Engineer: The target is calpastatin from Hymenobacter lapidarius: MGTTNNMQRFVDAQASSYQTALSEIKNGKKRSHWMWYIFPQIQGLGLSETARFYALADVREAAAYLAHPVLGSRLLEISRALLRLESADARHILGSPDDLKLKSSMTLFALVGTDPVFQQVLNKFYQGSPDDKTLRIVAAQ

The starting nanobody, numbered sequentially along its chain, is: QVQLVESGGGLVQAGGSLRLSCAASGSISAAYLMGWYRQAPGKQRELVAAIMSSGKTYYADSVKGRFTLSRDNAKNTVYLQMNSLKPEDTAVYYCNVTNLNTYWGQGTQVTVSS

Backbone model:
């Protein structure tokens, strides 16, 4: 399973973009393009080449992403930044369809992670409802 | 290696109830996701009800308020209580448990007559 080598694509994309993404989230509005590799989704949701390139293949890769010392720490940090916002309006903060990408990403990491932050994001922005497409894909693997 | 065995399916009249059981050969307390799917003839398999590792439950809109998922970790068993059954609930029902691997039961037929 080549999960460690696959993590480099996220490290590379985030090297120049993570601090921008974090700053935009802290200021309550996404203004640039980083959703695919800051809030990764399970494979099978997006059709574009970019979506497929940054998709996580399965729950094993999602667990490896979260265990990665840089990527996991960043995901926790930016997810906590979302919780500190006064606004609970994901569509206003992220726009469409990135609000739906956040829902799918937080559903995936709530499944494989032990930190409550991911479910807390779902609670704040989505009334605790998970992304059913993500659940179906995970179960089918 | 977890084996899942479903039971409790059958023929029931509309408005009736059934309780499905899914007995696992090993512990289900560490599963990321466990629940029930169904597949009607000529249709794709659909998620009916699931429980996540966080304890949060999900129900498809078509079954909300009528179906209840529960589990008994001491017995390694997952249950689906199905009330107010409708003909459109007719399907083969499959138990699913997902950790780092995905496990499926053999399926149990539920038939709801009008």
């Amino acid at each position: 399973m080549g999960t460690t080598n696959n993590m480099q694509r996220f490290v590379d994309a985030q090297a120049s973009s993570y601090q921008t993404a974090l700053s935009e989230i802290k200021n309550g509005k996404k203004r640039s393009h980083w959703m695919w590799y800051i809030f990764p989704q399970i494979q099978g949701l997006g059709l574009s080449e970019t979506a497929r390139f940054y998709a996580l293949a399965d729950v094993r890769e999602a667990a490896a992403y979260l265990a990665h010392p840089v990527l996991g720490s960043r995901l926790l940090e930016i997810s906590r930044a979302l919780l500190r916002l006064e606004s609970a309006d994901a569509r206003h903060i992220l726009g469409s369809p990135d609000d739906l990408k956040l829902k799918s990403s937080m559903t995936l990491f709530a499944l494989v992670g032990t930190d409550p932050v991911f479910q807390q994001v779902l609670n704040k922005f989505y009334q605790g409802s998970p992304d059913d497409k993500t659940l179906r894909i995970v179960a089918a693997q | 290696q977890v084996q899942l065995v479903e039971s409790g399916g059958g023929l029931v009249q509309a408005g009736g109830s059934l309780r499905l059981s899914c007995a696992a050969s090993g512990s289900i307390s560490a599963a990321y996701l466990m629940g029930w799917y169904r597949q009607a003839p000529g249709k794709q398999r659909e998620l009916v009800a699931a429980i996540m590792s966080s304890g949060k439950t999900y129900y498809a809109d078509s079954v909300k308020g009528r179906f209840t998922l529960s589990r008994d970790n001491a017995k390694n068993t997952v249950y689906l209580q199905m009330n107010s059954l409708k003909p459109e609930d007719t399907a083969v029902y499959y138990c699913n448990v997902t950790n780092l691997n995905t496990y499926w039961g053999q399926g149990t037929q539920v038939t709801v007559s009008s």

Analyst: Every structure and every effect on binding here comes from a computational prediction, not a measurement.

Engineer: The first variant combines S53M and N96D. In the binder's CDR2, S53 hydrogen-bonds to the target backbone at A110 and L111, while N96 in CDR3 grazes target A139. Does the pair impair predicted binding?

Analyst: Yes, predicted binding is impaired, and the starting design stays the running best. The variant has no reliable placement on the target. Losing the serine hydroxyl is a plausible cause, but either mutation could contribute.

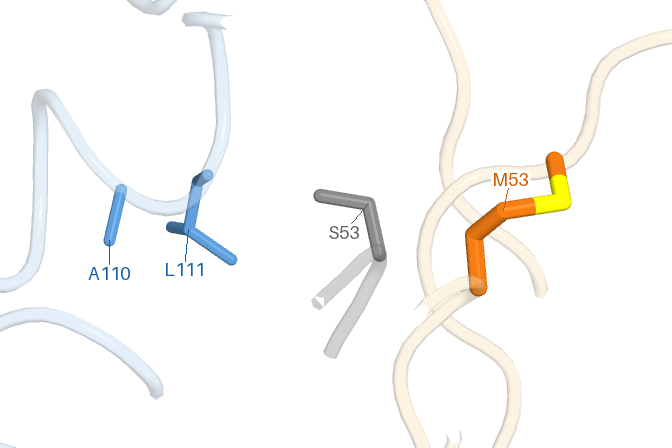
S53M, overlaid on the earlier design's pose, beside target A110 and L111, with the old side chain gray, the new one orange and target residues blue. Throughout, dashed lines are the polar contacts of just the one model drawn; some don't hold up in repeat predictions, and the text doesn't count them.

Engineer: Could you tell me whether S53V alone, replacing that same backbone-binding serine, makes a weaker predicted binder?

Analyst: Yes, a weaker one, with an uncertain pose, so it is dropped. Valine is fairly small but has no hydroxyl, which suggests that the hydrogen bonds matter or that its branch crowds the target backbone.

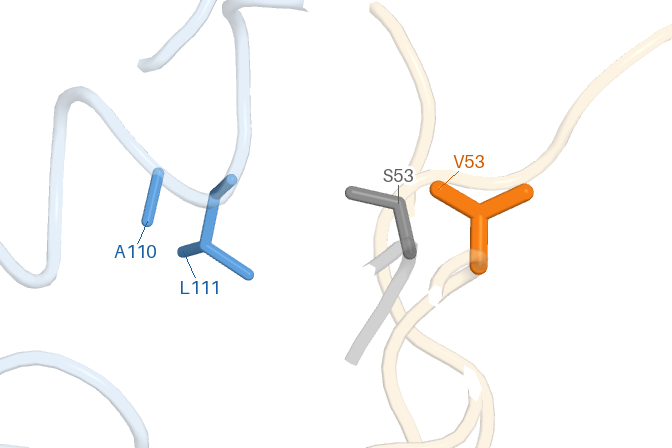
S53V beside target A110 and L111.

Engineer: Next come L33I and S53F. L33 in CDR1 rests against target L111 and L135, and binder S53 still has its backbone bonds. Is predicted binding unchanged?

Analyst: No, it goes down, and neither mutation is kept. No clear pose emerges, and isoleucine's effect cannot be separated out. Still, methionine, valine and phenylalanine at 53 all trade a hydroxyl for hydrophobic bulk, which likely suits this polar contact poorly.

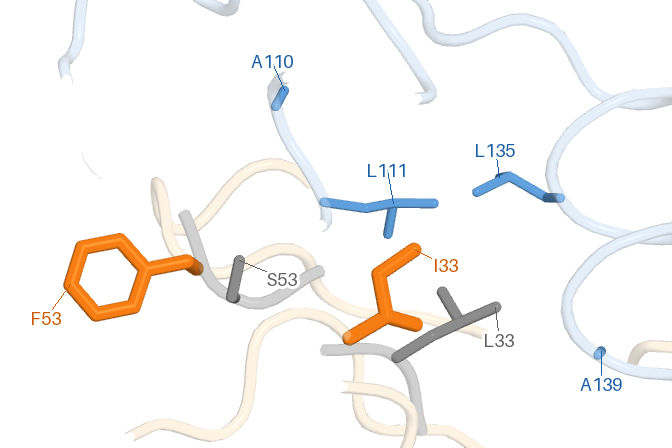
L33I and S53F with target A110, L111, L135 and A139.

Engineer: N101 in CDR3 hydrogen-bonds to target R60. Does N101D impair modelled binding?

Analyst: Yes, modelled binding is impaired, so asparagine stays. Aspartate could in principle pair with arginine, but the complex is too uncertain for contacts to explain the result.

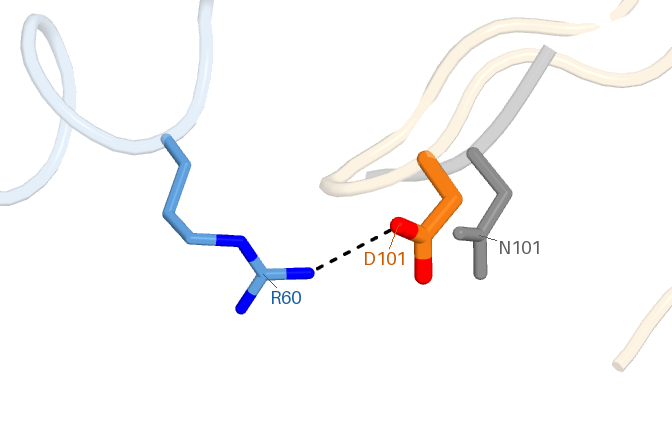
N101D beside target R60.

Engineer: Y58 in CDR2 lies against target P130, D132 and L135 and hydrogen-bonds to D132. N99 in CDR3 brushes target V59. I wonder whether Y58W with N99T makes a weaker predicted binder.

Analyst: Not weaker; it is predicted to be stronger, and becomes the running best. W58 keeps the packing without the hydrogen bond, and T99 remains marginal. Binder M52 gains contact with target A110, binder T98 meets target V138, and binder N96 bonds to the target's A139 backbone. Binder S53 and S54 lose their bonds to target A110 and Q119, respectively. The interface may be settling differently, but neither mutation can take sole credit.

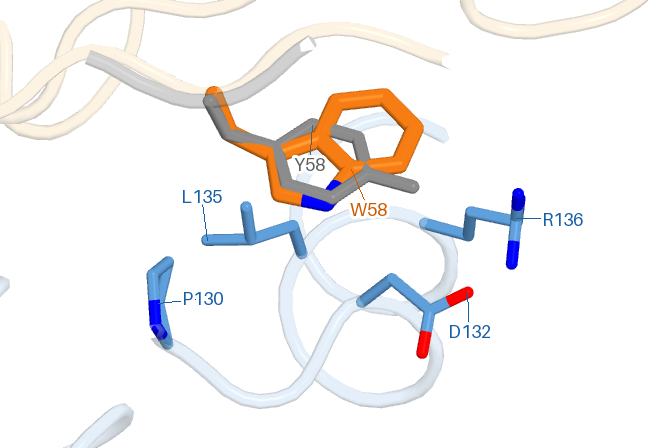
Y58W with target P130, D132, L135 and R136.

Engineer: K56 in CDR2 now only skims target Q119 and G128. Does K56F leave predicted binding unchanged?

Analyst: No, it falls sharply, and lysine stays. There is no dependable pose to inspect. A rigid aromatic ring may be hard to fit beside this polar side chain and loop.

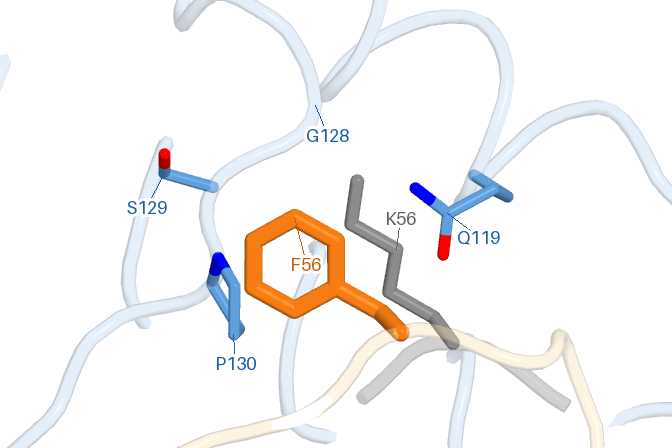
K56F with target Q119, G128, S129 and P130.

Engineer: In CDR1, Y32 touches target V59 and V112, and L33 touches target L111, L135, V138 and A139. Do Y32D and L33K impair computed binding?

Analyst: Yes, computed binding is severely impaired, and both are discarded. The placement is unresolved, but putting charges against these hydrophobic residues probably costs them their water with no opposite charge to compensate.

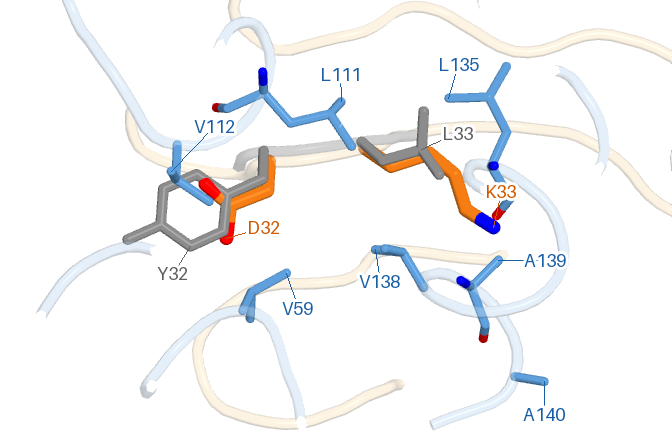
L33K and Y32D, overlaid on the earlier design's pose, with target V59, L111, V112, L135, V138, A139 and A140.

Engineer: L100 in CDR3 leans on target R60. Can you tell me whether L100Y makes a weaker predicted binder?

Analyst: Yes, a far weaker one, so the running best stands. No trustworthy arrangement emerges. The larger ring may not fit among its present neighbours, though no contacts confirm that.

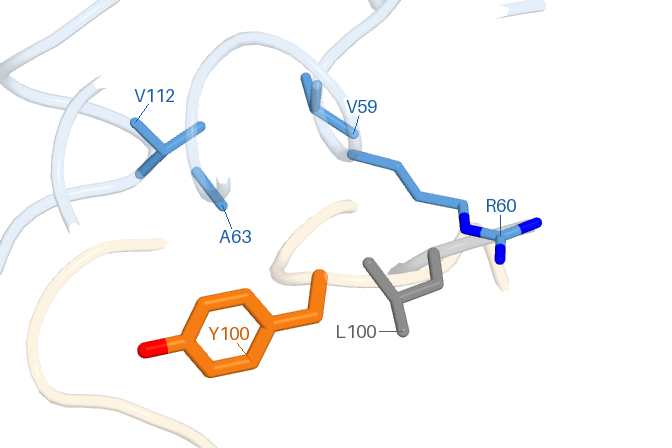
L100Y with target V59, R60, A63 and V112.

Engineer: The next variant pairs Y32L with L100Y. Binder Y32 sits against target V59 and V112, and binder L100 against target R60. Is predicted binding unchanged?

Analyst: No, it rises greatly, and both mutations enter the running best. L32 keeps contact with target V59, while Y100 spreads across the target's helical V59, R60 and A63. Only Y32L distinguishes this from the previous variant, so the smaller residue at 32 may make room for the ring at 100. Both reach for target V59, where two tyrosines might compete.

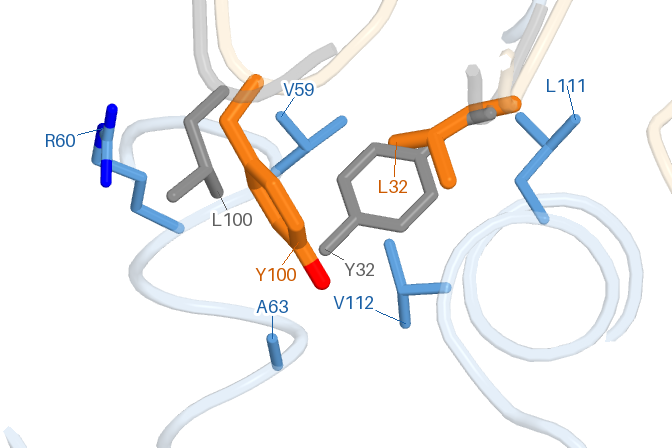
Y32L and L100Y with target V59, R60, A63, L111 and V112.

Engineer: M52 in CDR2 nestles against target A110, L111 and P130, and binder N96 bonds to the backbone of target A139. Do M52H and N96W impair predicted binding?

Analyst: Yes, heavily, and neither is retained. Without a credible pose the cause is uncertain. Histidine is more polar and less pliable than methionine, while tryptophan puts bulk where a small amide makes a bond, so either could disrupt the fit.

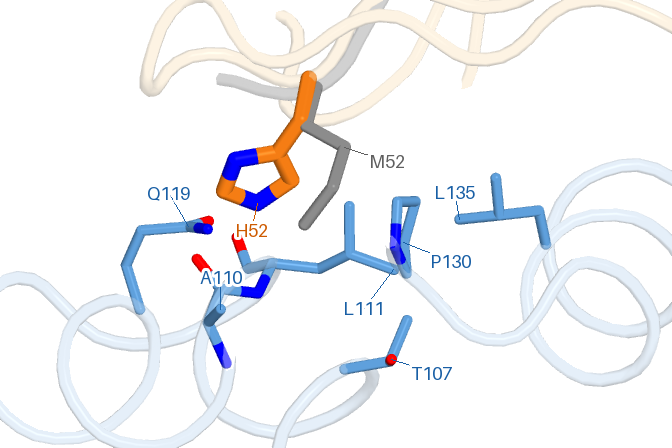
M52H, overlaid on the earlier design's pose, with target T107, A110, L111, Q119, P130 and L135.

Engineer: A30 in CDR1 has no consistent target contact, and T98 in CDR3 touches target V138. Would A30S with T98V make a weaker predicted binder?

Analyst: Not weaker; stronger in the prediction, and this becomes the running best. S30 makes no lasting contact either, while V98 touches target V138 and A139. Swapping a hydroxyl for a methyl plausibly suits that nonpolar patch, although an indirect contribution from S30 remains possible.

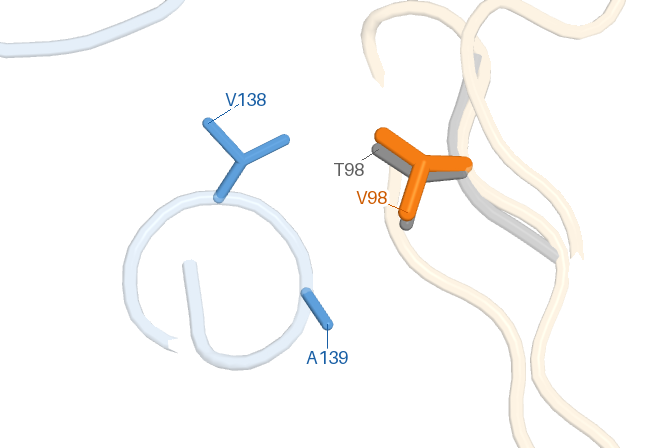
T98V beside target V138 and A139.

Engineer: N101D comes up on this new background, with binder N101 still hydrogen-bonded to target R60. Does it leave modelled binding unchanged?

Analyst: Yes, essentially unchanged, and it is not adopted. D101 forms a salt bridge with target R60, perhaps gaining little over the existing bond once the cost of shedding water is paid. The same mutation sets the starting design back, so its effect depends on context.

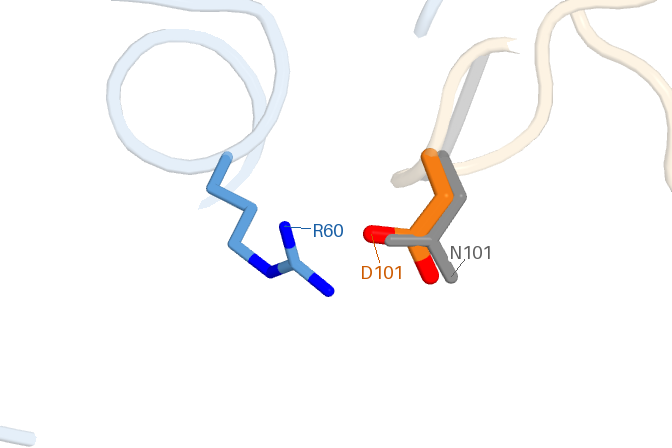
N101D with target R60.

Engineer: Binder W58 covers target P130, D132 and L135. T102 in CDR3 touches target A139 and bonds to the backbone of target Q141. Do W58Y and T102S impair predicted binding?

Analyst: No, they improve predicted binding, and both carry forward. Y58 covers the same residues, S102 bonds to the backbone of target A139, and binder N96 gains packing against that alanine. The smaller serine may let CDR3 settle better, though its effect is not isolated. Either aromatic ring appears workable at 58.

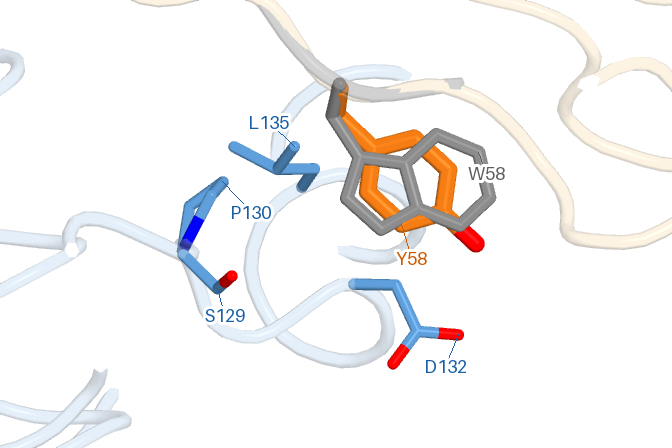
W58Y with target S129, P130, D132 and L135.

Engineer: Binder K56 now rests on target Q119. I wonder whether K56G makes a weaker predicted binder.

Analyst: Stronger, in fact, by the prediction, so glycine joins the running best. G56 hardly reaches target Q119. Binder M52 shifts from target A110 to L135, binder S54 picks up target A110, and binder N96 loses its packing on target A139. Given the phenylalanine result, less bulk or more backbone freedom at 56 probably helps CDR2 seat itself.

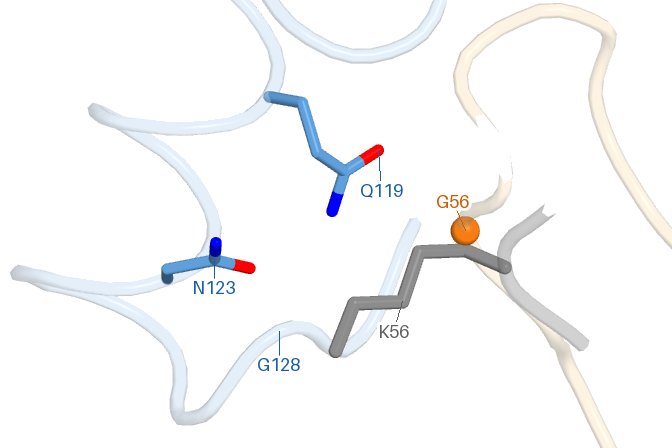
K56G with target Q119, N123 and G128.

Engineer: S54 in CDR2 touches target A110 and Q119, hydrogen-bonding to the latter. Binder Y100 spans target V59, R60 and A63, and its backbone bonds to R60. Do S54Y and Y100W leave computed binding unchanged?

Analyst: No, it goes down, and both are set aside. W100 preserves the tyrosine's contacts. Y54 keeps target A110 but loses Q119, and binder S53 loses its bond to target A110. That points toward bulk at 54 as the problem, without clearing tryptophan.

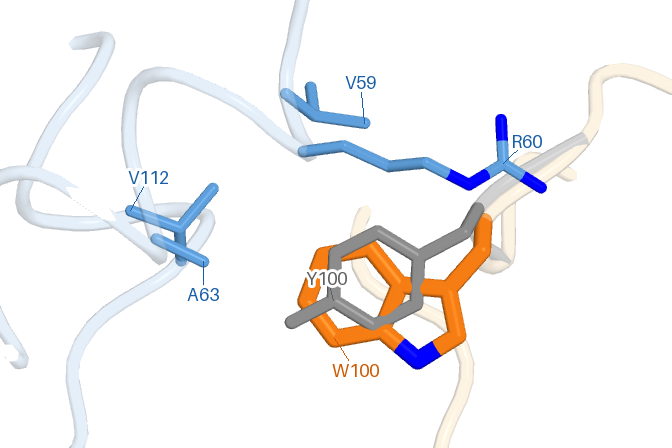
Y100W with target V59, R60, A63 and V112.

Engineer: Binder M52 contacts target L111, P130 and L135, and binder Y100 still spans target V59, R60 and A63. Do M52I and Y100L impair predicted binding?

Analyst: No, predicted binding is left about intact, and the running best stays. I52 holds target L111 and P130, L100 keeps only the packing and backbone bond with target R60, and binder L33 loses target L111. The thinner contacts do not explain the even result, but tyrosine at 100 appears dispensable in this combination.

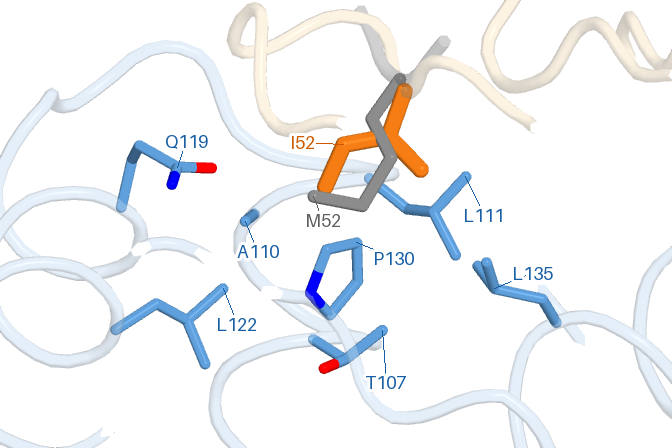
M52I with target T107, A110, L111, Q119, L122, P130 and L135.

Engineer: Binder L32 touches target V59 and L111, while T57 in CDR2 just grazes target G128 and P130. Could you tell me whether L32I with T57F makes a weaker predicted binder?

Analyst: Not weaker, just about equivalent in the prediction, and neither is kept. I32 makes the same contacts and F57 stays peripheral, although binder M52 gains target T107 and A110. Isoleucine seems to stand in for leucine, while the ring finds little to engage.

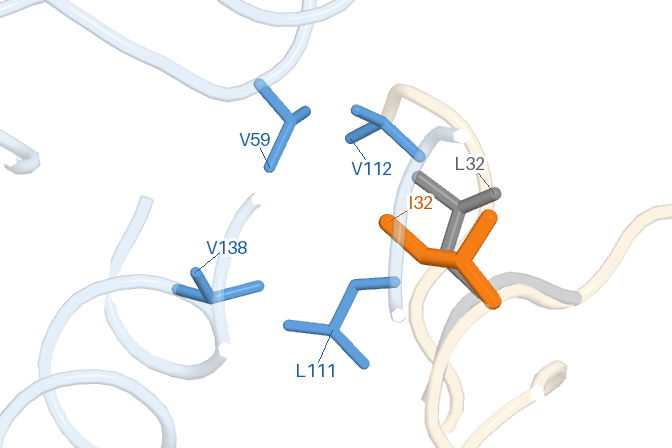
L32I with target V59, L111, V112 and V138.

Engineer: Binder L33 sits among target L111, L135 and V138, and A50 in CDR2 scarcely reaches target L135. Do L33S and A50I leave predicted binding unchanged?

Analyst: No, it drops steeply, and the variant is rejected. S33 retains only a faint touch on target L111. I50 now presses on target L135, but binder L47 loses target L135 and R136, and binder M52 trades target L135 for A110. Serine probably leaves a hydrophobic gap, and isoleucine may displace its neighbours.

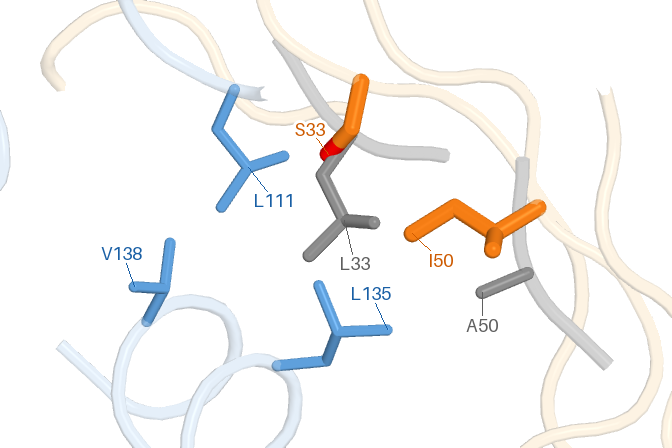
L33S and A50I with target L111, L135 and V138.

Engineer: Which design is best overall?

Analyst: The one carrying A30S, Y32L, K56G, T98V, N99T, L100Y and T102S. It has a confidently modelled interface and is predicted to bind far better than the start. Its sequence is: QVQLVESGGGLVQAGGSLRLSCAASGSISSALLMGWYRQAPGKQRELVAAIMSSGGTYYADSVKGRFTLSRDNAKNTVYLQMNSLKPEDTAVYYCNVVTYNSYWGQGTQVTVSS

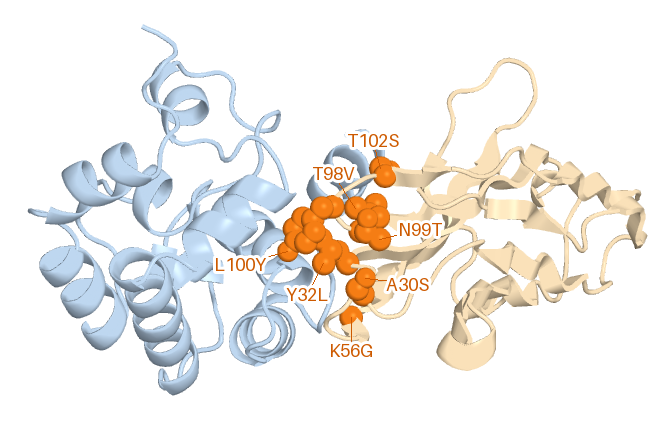
The whole final complex, with the target pale blue, the binder pale orange and side chains that differ from the start as orange spheres.

Engineer: What does this target want from a binder?

Analyst: The predictions favor hydrophobic cover for the target's helical L111, L135 and V138, supplied by binder L33, M52 and V98. An aromatic ring at binder 58 lies over target P130, D132 and L135. The framework helps too, with L47 on target L135 and R136, and Y37 and W104 on target A139.

Around that core they favor small hydrogen-bonding side chains: binder S53 for the target backbone at A110 and L111, binder S54 for target Q119, and binder S102 for the target's A139 backbone. Glycine suits binder 56. Near target V59 and R60, they favor an aliphatic residue at binder 32, which accommodates tyrosine at 100.

They disfavor hydrophobic replacements at binder 53, phenylalanine at 56, and tyrosines at both 32 and 100. With less certainty, because the mutations come in pairs, they also argue against charge at 32, charged or small polar residues at 33, histidine at 52, and large rings at 54 or 96.